The target was a bacterial toxin, or possibly one domain of it, with this sequence: MAIEFTDSAGKHGFTREDAIHAMQTPEVFTPHFDHSRTSGPDVAAWVGPARGGRTIEVFATLVPPDTVTVFHCMDVRATTIAKLNGERA

The starting binder was this nanobody, numbered sequentially along its chain: EVQLVESGGGVVQPGGSLRLSCAASGFTVSDYSMYWYRQAAGIERELIASIFVNGRTSYVDSVKGRFTISRDNSENTMYLQMNSLRAEDTGLYYCAAWVPPDPDDPSDMYLYWGQGTLVTVSS

Every structure and outcome here was predicted by computation, and none was checked by experiment.

We begin with F52V, in the binder's CDR2. The variant bearing it was predicted to engage the target far less tightly than the parent, meaning the best design so far. Phe52 had rested against the target's Gln24, Pro26 and Phe29, whereas with valine the binder could not be placed reliably. An aromatic ring suits a surface of proline and phenylalanine, and a short, branched side chain probably could not span that patch.

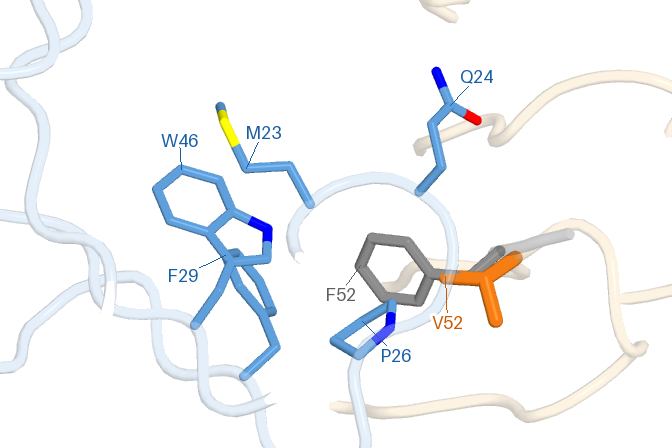
F52V, with the old side chain in gray, the new one in orange, and the target's Met23, Gln24, Pro26, Phe29 and Trp46 in blue. These views use one predicted model apiece and draw its polar contacts as dashes; the text counts only contacts that most of the models share.

With V53N, one position along, binding was expected to decrease relative to the parent. Val53 had made a backbone-to-backbone hydrogen bond with the target's Gln24 while lying against Gln24 and Thr25. The variant gave no dependable arrangement to inspect. Asparagine offers the same backbone groups, so the loss may have come from giving up valine's compact, nonpolar shape.

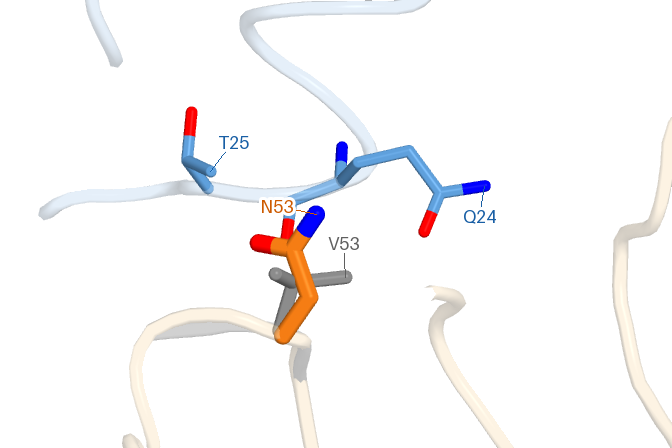
V53N beside the target's Gln24 and Thr25.

When the binder underwent Y110V, in CDR3, its complex was predicted to form about as readily as before. Tyr110 had leaned on the target's Met1, which valine only grazed. Apparently the tyrosine's contact there added little, and the parent stayed as it was.

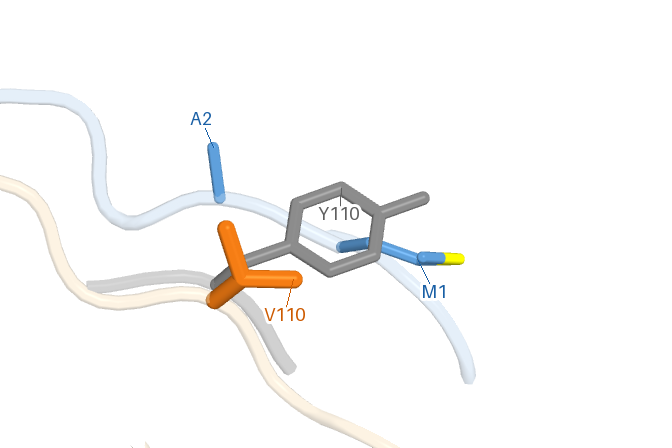
Y110V near the target's Met1 and Ala2.

Back in CDR2, F52H probably left the binder holding the target far less tightly, according to the prediction. Phenylalanine's contacts with the target's Gln24, Pro26 and Phe29 gave way to an uncertain placement. Histidine kept a flat ring, but a smaller and more polar one, suggesting that ring shape alone was not enough for this patch.

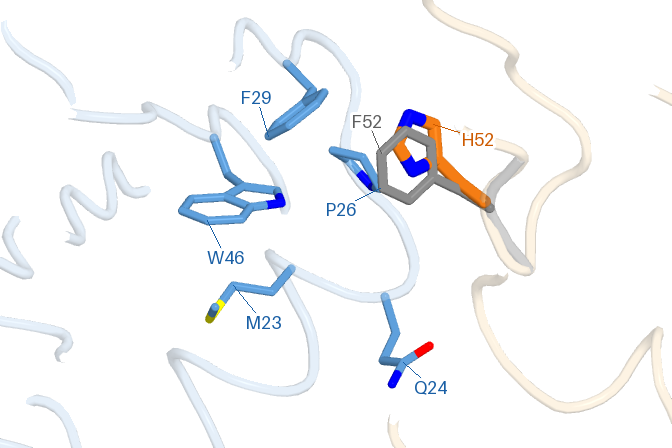
F52H laid onto the parent's pose, with the target's Met23, Gln24, Pro26, Phe29 and Trp46.

As modelled, the CDR1 mutation Y32F appeared to leave the binder no better or worse at binding the target. Both rings merely brushed the target's Gln24, so the hydroxyl that distinguishes them seemed to have little to do at the interface. The mutation was not kept.

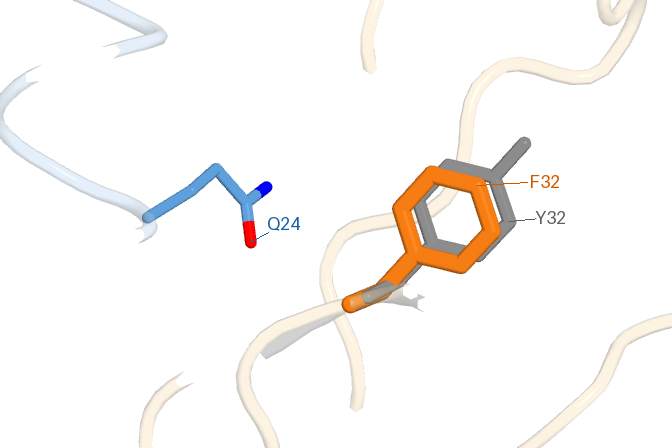
Y32F next to the target's Gln24.

Predicted affinity following S50F and V53Y together turned out far lower. In the parent's CDR2, Ser50 had just reached the target's Phe29, and Val53 had fitted against the target's Gln24 and Thr25. With aromatic rings at both positions, no trustworthy complex emerged. Crowding was a plausible cause, but we cannot assign it to either mutation alone.

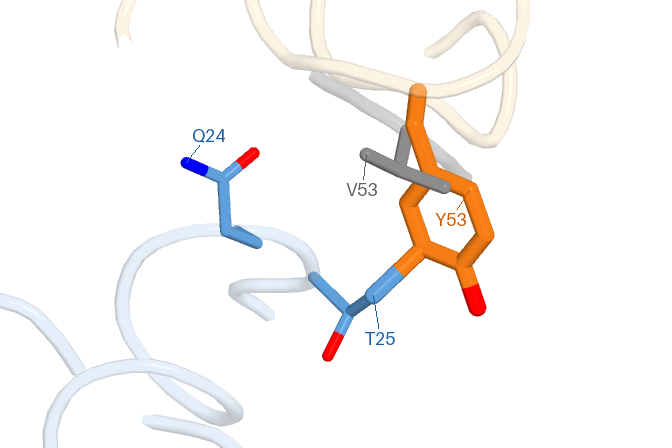
V53Y with the target's Gln24 and Thr25.

The binder bearing R56V in CDR2 and M109L in CDR3 was predicted to engage the target more tightly than the parent. Arg56 had lain along the target's Glu27, while valine made only glancing contact with Pro26 and Glu27. Leu109 kept methionine's contacts with the target's Ile3 and Ile20 and also reached Gln24. A less flexible hydrophobic side chain may have suited those isoleucines, although the effects of the two mutations were not separated. Both went into the new parent.

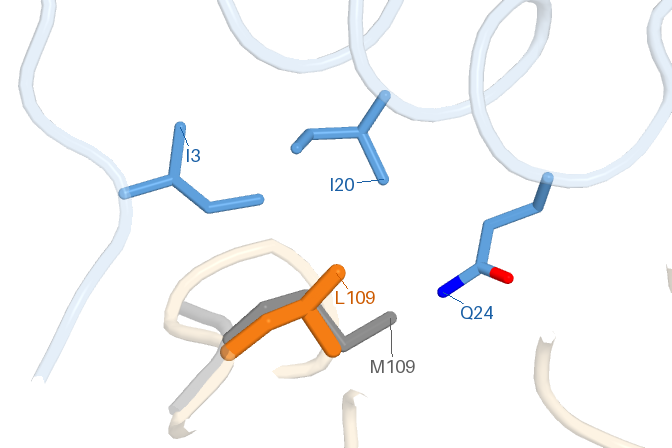
M109L among the target's Ile3, Ile20 and Gln24.

Once N54F and L109V were introduced, binding was expected to stay about level with that parent. Phe54 still touched the target's Thr25 but lost asparagine's hydrogen bonds to the backbone of Thr25 and Pro26. Val109 held the target's Ile3 and Ile20 but no longer reached Gln24. Elsewhere, the binder's Val56 settled against the target's Glu27, and its Trp98 gained a backbone hydrogen bond to the target's Gln24. Gains and losses may have cancelled, and neither mutation was carried forward.

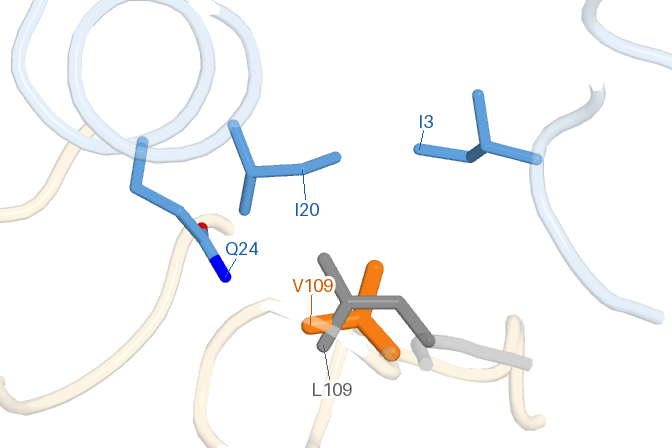
L109V with the target's Ile3, Ile20 and Gln24.

When the binder underwent F52T, its complex was predicted to form far less readily. The parent's ring had covered the target's Gln24, Pro26 and Phe29, but the variant's position on the target was unresolved. Threonine is both small and polar, so it presumably offered too little nonpolar surface.

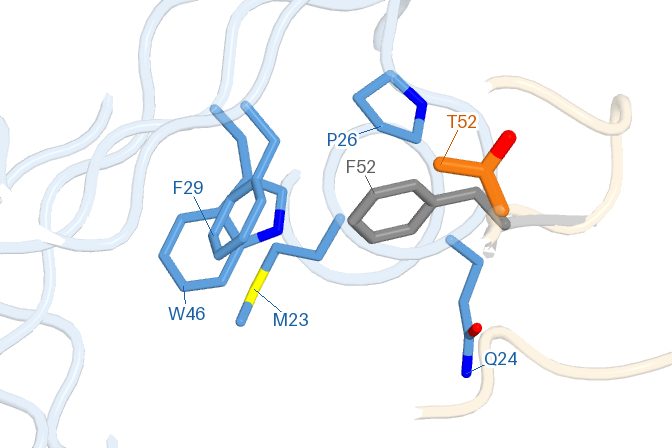
F52T superimposed on the parent's pose, with the target's Met23, Gln24, Pro26, Phe29 and Trp46.

By prediction, S107W in CDR3 probably left the binder gripping the target more tightly. Ser107 had touched the target's Arg16 and Glu17, with a backbone hydrogen bond to Arg16. Tryptophan preserved that bond and lay against the target's Glu17, Ile20 and Arg51. Its broad ring can cover both an isoleucine and the carbon stems of charged side chains, which likely explained the gain. This variant became the parent.

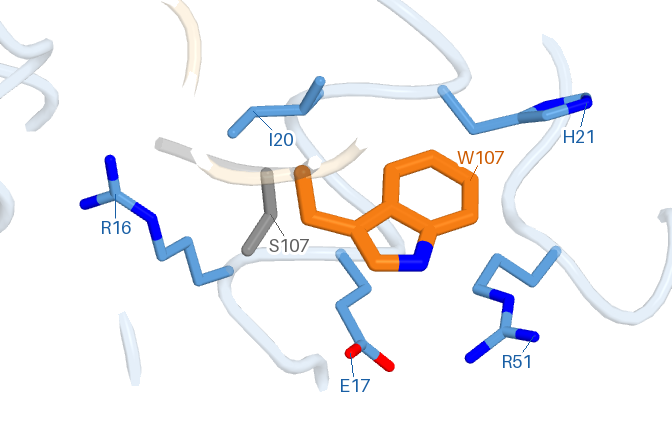
S107W with the target's Arg16, Glu17, Ile20, His21 and Arg51.

In the model, F52P appeared to leave the binder far worse at binding the target. No reliable complex remained to compare with phenylalanine's seat on the target's Gln24, Pro26 and Phe29. Proline may have strained the CDR2 backbone, but the simpler inference, which also fitted valine, histidine and threonine, was that the patch needed a large hydrophobic ring.

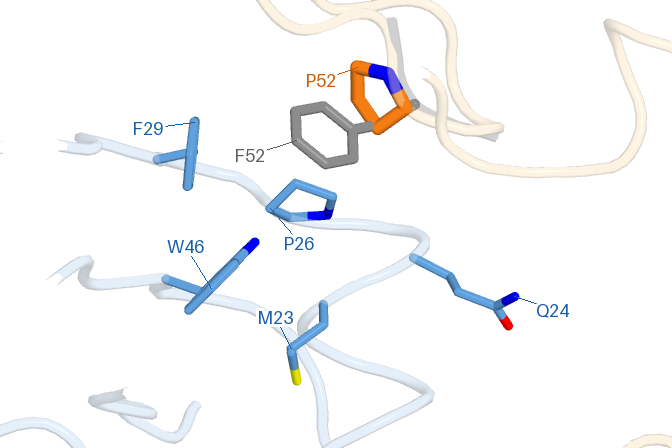
F52P facing the target's Met23, Gln24, Pro26, Phe29 and Trp46.

Computed affinity following S50T and D108E turned out lower. In this parent, Ser50 had sat against the target's Phe29, which threonine only skimmed. In CDR3, Asp108 had scarcely reached the target's Arg16, whereas the longer glutamate formed a salt bridge with it. The binder's Phe52 also gained contact with the target's Trp46. These contacts did not readily explain the decline, but notice that a new salt bridge was no guarantee of improvement.

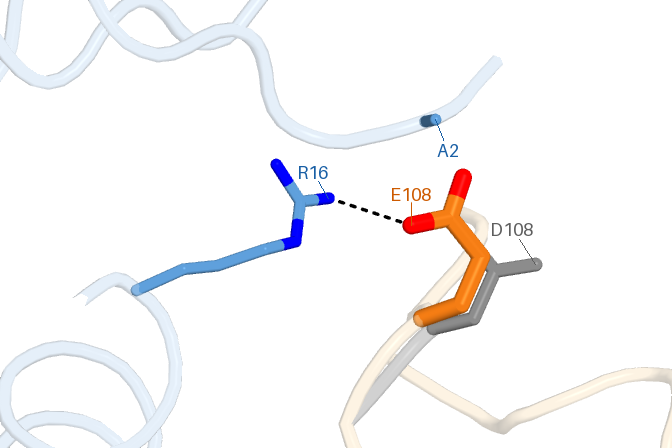
D108E with the target's Ala2 and Arg16.

The binder bearing V56R and L111F was predicted to engage the target far less tightly than the parent. The restored Arg56 again lay along the target's Glu27. In CDR3, Phe111 kept leucine's backbone hydrogen bond with the target's Met1, but rested on Met1 instead of Asp66. Meanwhile, the binder's Phe52 lost contact with the target's Gln24, and its Ser58 lost a hydrogen bond to the backbone of the target's Phe29. The binder may have shifted, though this pair alone could not tell us which mutation was responsible.

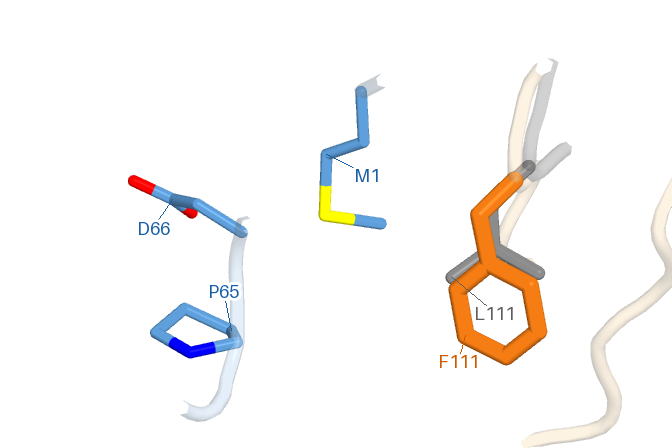
L111F near the target's Met1, Pro65 and Asp66.

With W98L and Y110W, both in CDR3, binding was expected to increase relative to the parent. Trp98 had contacted the target's Ile3 and Val68, while Leu98 instead made a backbone hydrogen bond to the target's Gln24. Trp110 covered the target's Met1, as tyrosine had, and extended to Ala2.

The changes spread further. The binder's Leu109 gained a backbone-to-backbone hydrogen bond with the target's Ile3, and its framework residues Arg45 and Trp113 met the target's Pro64, although its Trp107 lost the backbone bond to the target's Arg16. Together, the mutations may have let CDR3 settle more closely along the start of the target chain. Neither could be credited alone, and both passed into the new parent.

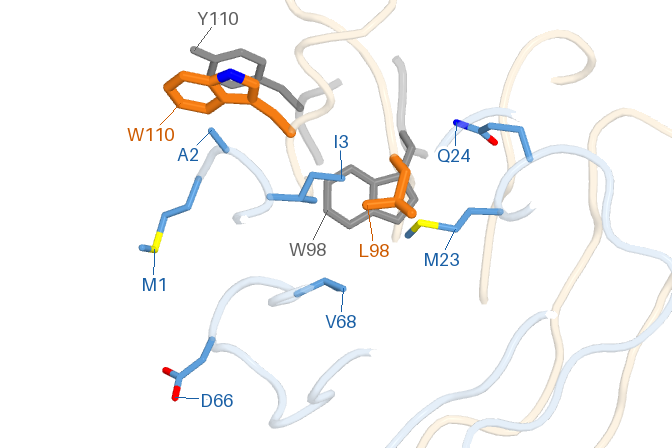
W98L and Y110W with the target's Met1, Ala2, Ile3, Met23, Gln24, Asp66 and Val68.

When that binder underwent L111Y, its complex was predicted to form far less readily. Tyrosine retained the backbone hydrogen bond with the target's Met1 and added contact with Val68, while the binder's Leu98 reached the target's Ile3. The contacts did not account for the loss, though perhaps the ring was too bulky to sit comfortably.

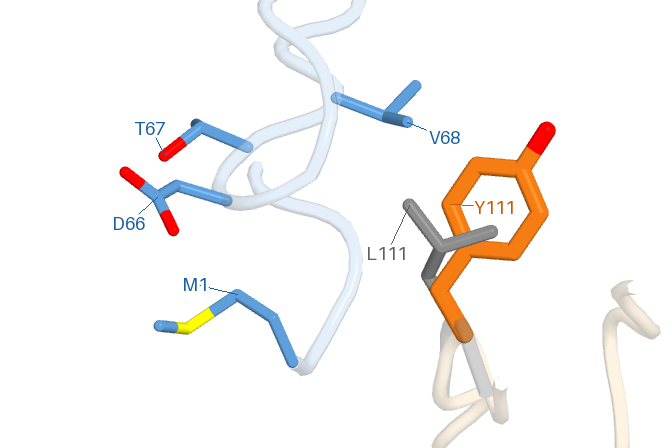
L111Y beside the target's Met1, Asp66, Thr67 and Val68.

L111F, now on its own, probably left the modelled binder holding the target far less tightly. Like tyrosine, phenylalanine preserved leucine's backbone bond with the target's Met1 and added contact with Val68. That pointed to the aromatic ring, rather than tyrosine's hydroxyl, as the difficulty. It also suggested that L111F had contributed to the earlier loss alongside V56R.

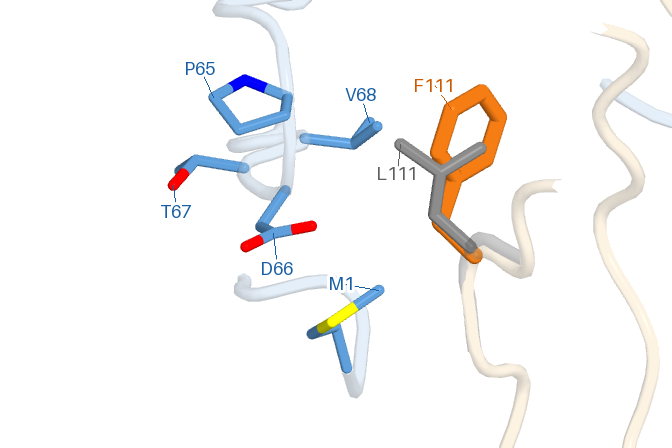
L111F with the target's Met1, Pro65, Asp66, Thr67 and Val68.

Predicted affinity following S33A and L109M turned out far lower. In CDR1, Ser33 had hydrogen-bonded to the target's Gln24 through both backbone and side chain, and alanine kept only the backbone bond. Met109 reproduced leucine's contacts with the target's Ile3, Ile20 and Gln24, backbone bond included, and the binder's Leu98 gained contact with that same Ile3. The missing serine hydroxyl was the most visible loss, but methionine's flexibility could also have mattered.

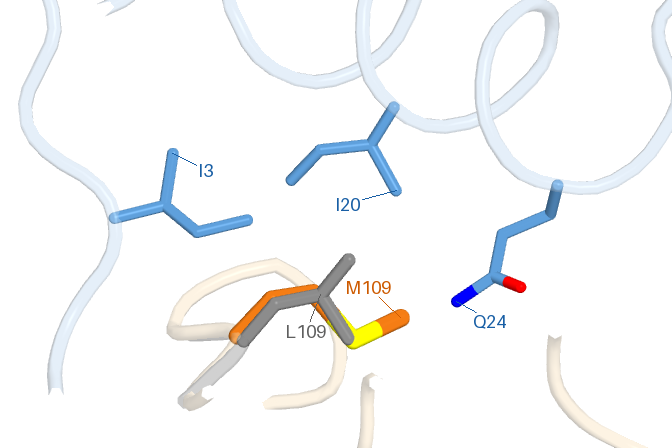
L109M against the target's Ile3, Ile20 and Gln24.

The binder bearing S33G and W107D was predicted to engage the target far less tightly than the parent. Glycine, too, lost the side-chain hydrogen bond to the target's Gln24. Asp107 still touched the target's Glu17 and Ile20 and regained the backbone bond to Arg16, but it left Arg51 and brought a negative charge close to Glu17. The binder's Leu109 also slipped off the target's Gln24. New contacts from the binder's Tyr35, Phe52 and Leu98 to the target's Phe29, Trp46 and Ile3, respectively, did not compensate. Charge repulsion and the missing hydroxyl were both plausible causes.

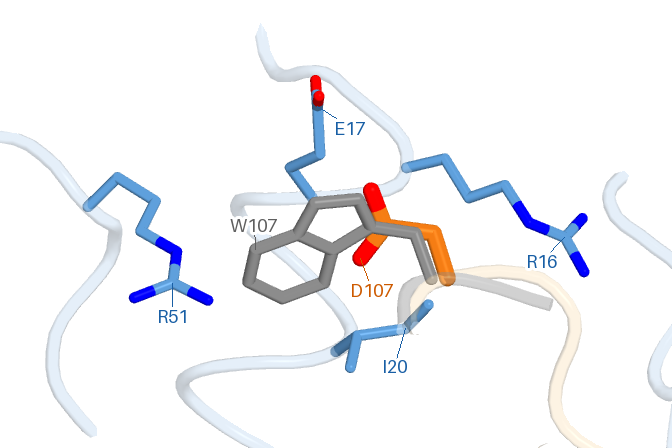
W107D with the target's Arg16, Glu17, Ile20 and Arg51.

The best design overall therefore carried R56V, W98L, S107W, M109L and Y110W. It was predicted to bind far better than the starting nanobody, and its interface was modelled with confidence.

Its sequence was: EVQLVESGGGVVQPGGSLRLSCAASGFTVSDYSMYWYRQAAGIERELIASIFVNGVTSYVDSVKGRFTISRDNSENTMYLQMNSLRAEDTGLYYCAALVPPDPDDPWDLWLYWGQGTLVTVSS

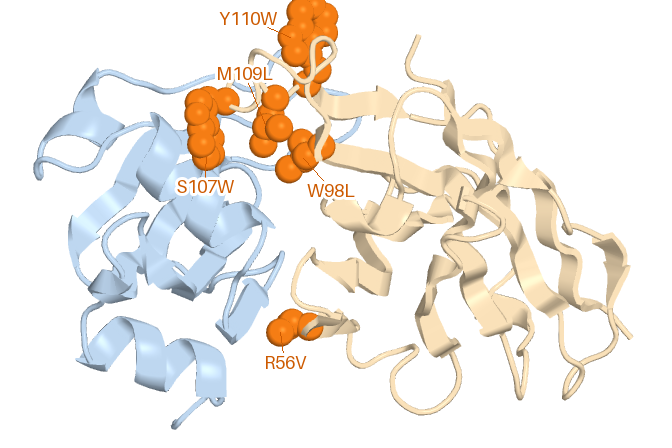
The whole final complex, with the target in pale blue, the binder in pale orange, and the side chains that differ from the start as orange spheres.

So what did this target want from a binder? In CDR2, the predictions favored phenylalanine at position 52, spread over the target's Gln24, Pro26 and Phe29, with a compact valine at 53. The binder's Asn54 and Ser58 supplied hydrogen bonds to the target backbone, although Asn54 was replaceable in one paired variant. Small serines at binder positions 33 and 50, meeting the target's Gln24 and Phe29 respectively, also seemed preferred, on evidence from paired mutations only.

In CDR3, the predictions favored tryptophan at 107 across the target's Glu17, Ile20 and Arg51, an aliphatic side chain such as leucine at 109 against the target's Ile3 and Ile20, and leucine at 111, where the backbone paired with the target's Met1. The binder's Leu98 and Trp110 were favored as a pair, as were its Val56 and Leu109. Its framework completed the interface, with Leu47 on the target's Phe29 and Pro31, and with Tyr37, Arg45 and Trp113 around the target's Pro64.

The predictions argued against smaller or more polar residues at binder position 52, asparagine at 53, and aromatic rings at 111. Less directly, they discouraged adding bulk at 50 and 53, removing the hydroxyl at 33, and placing a negative charge at 107 beside the target's Glu17.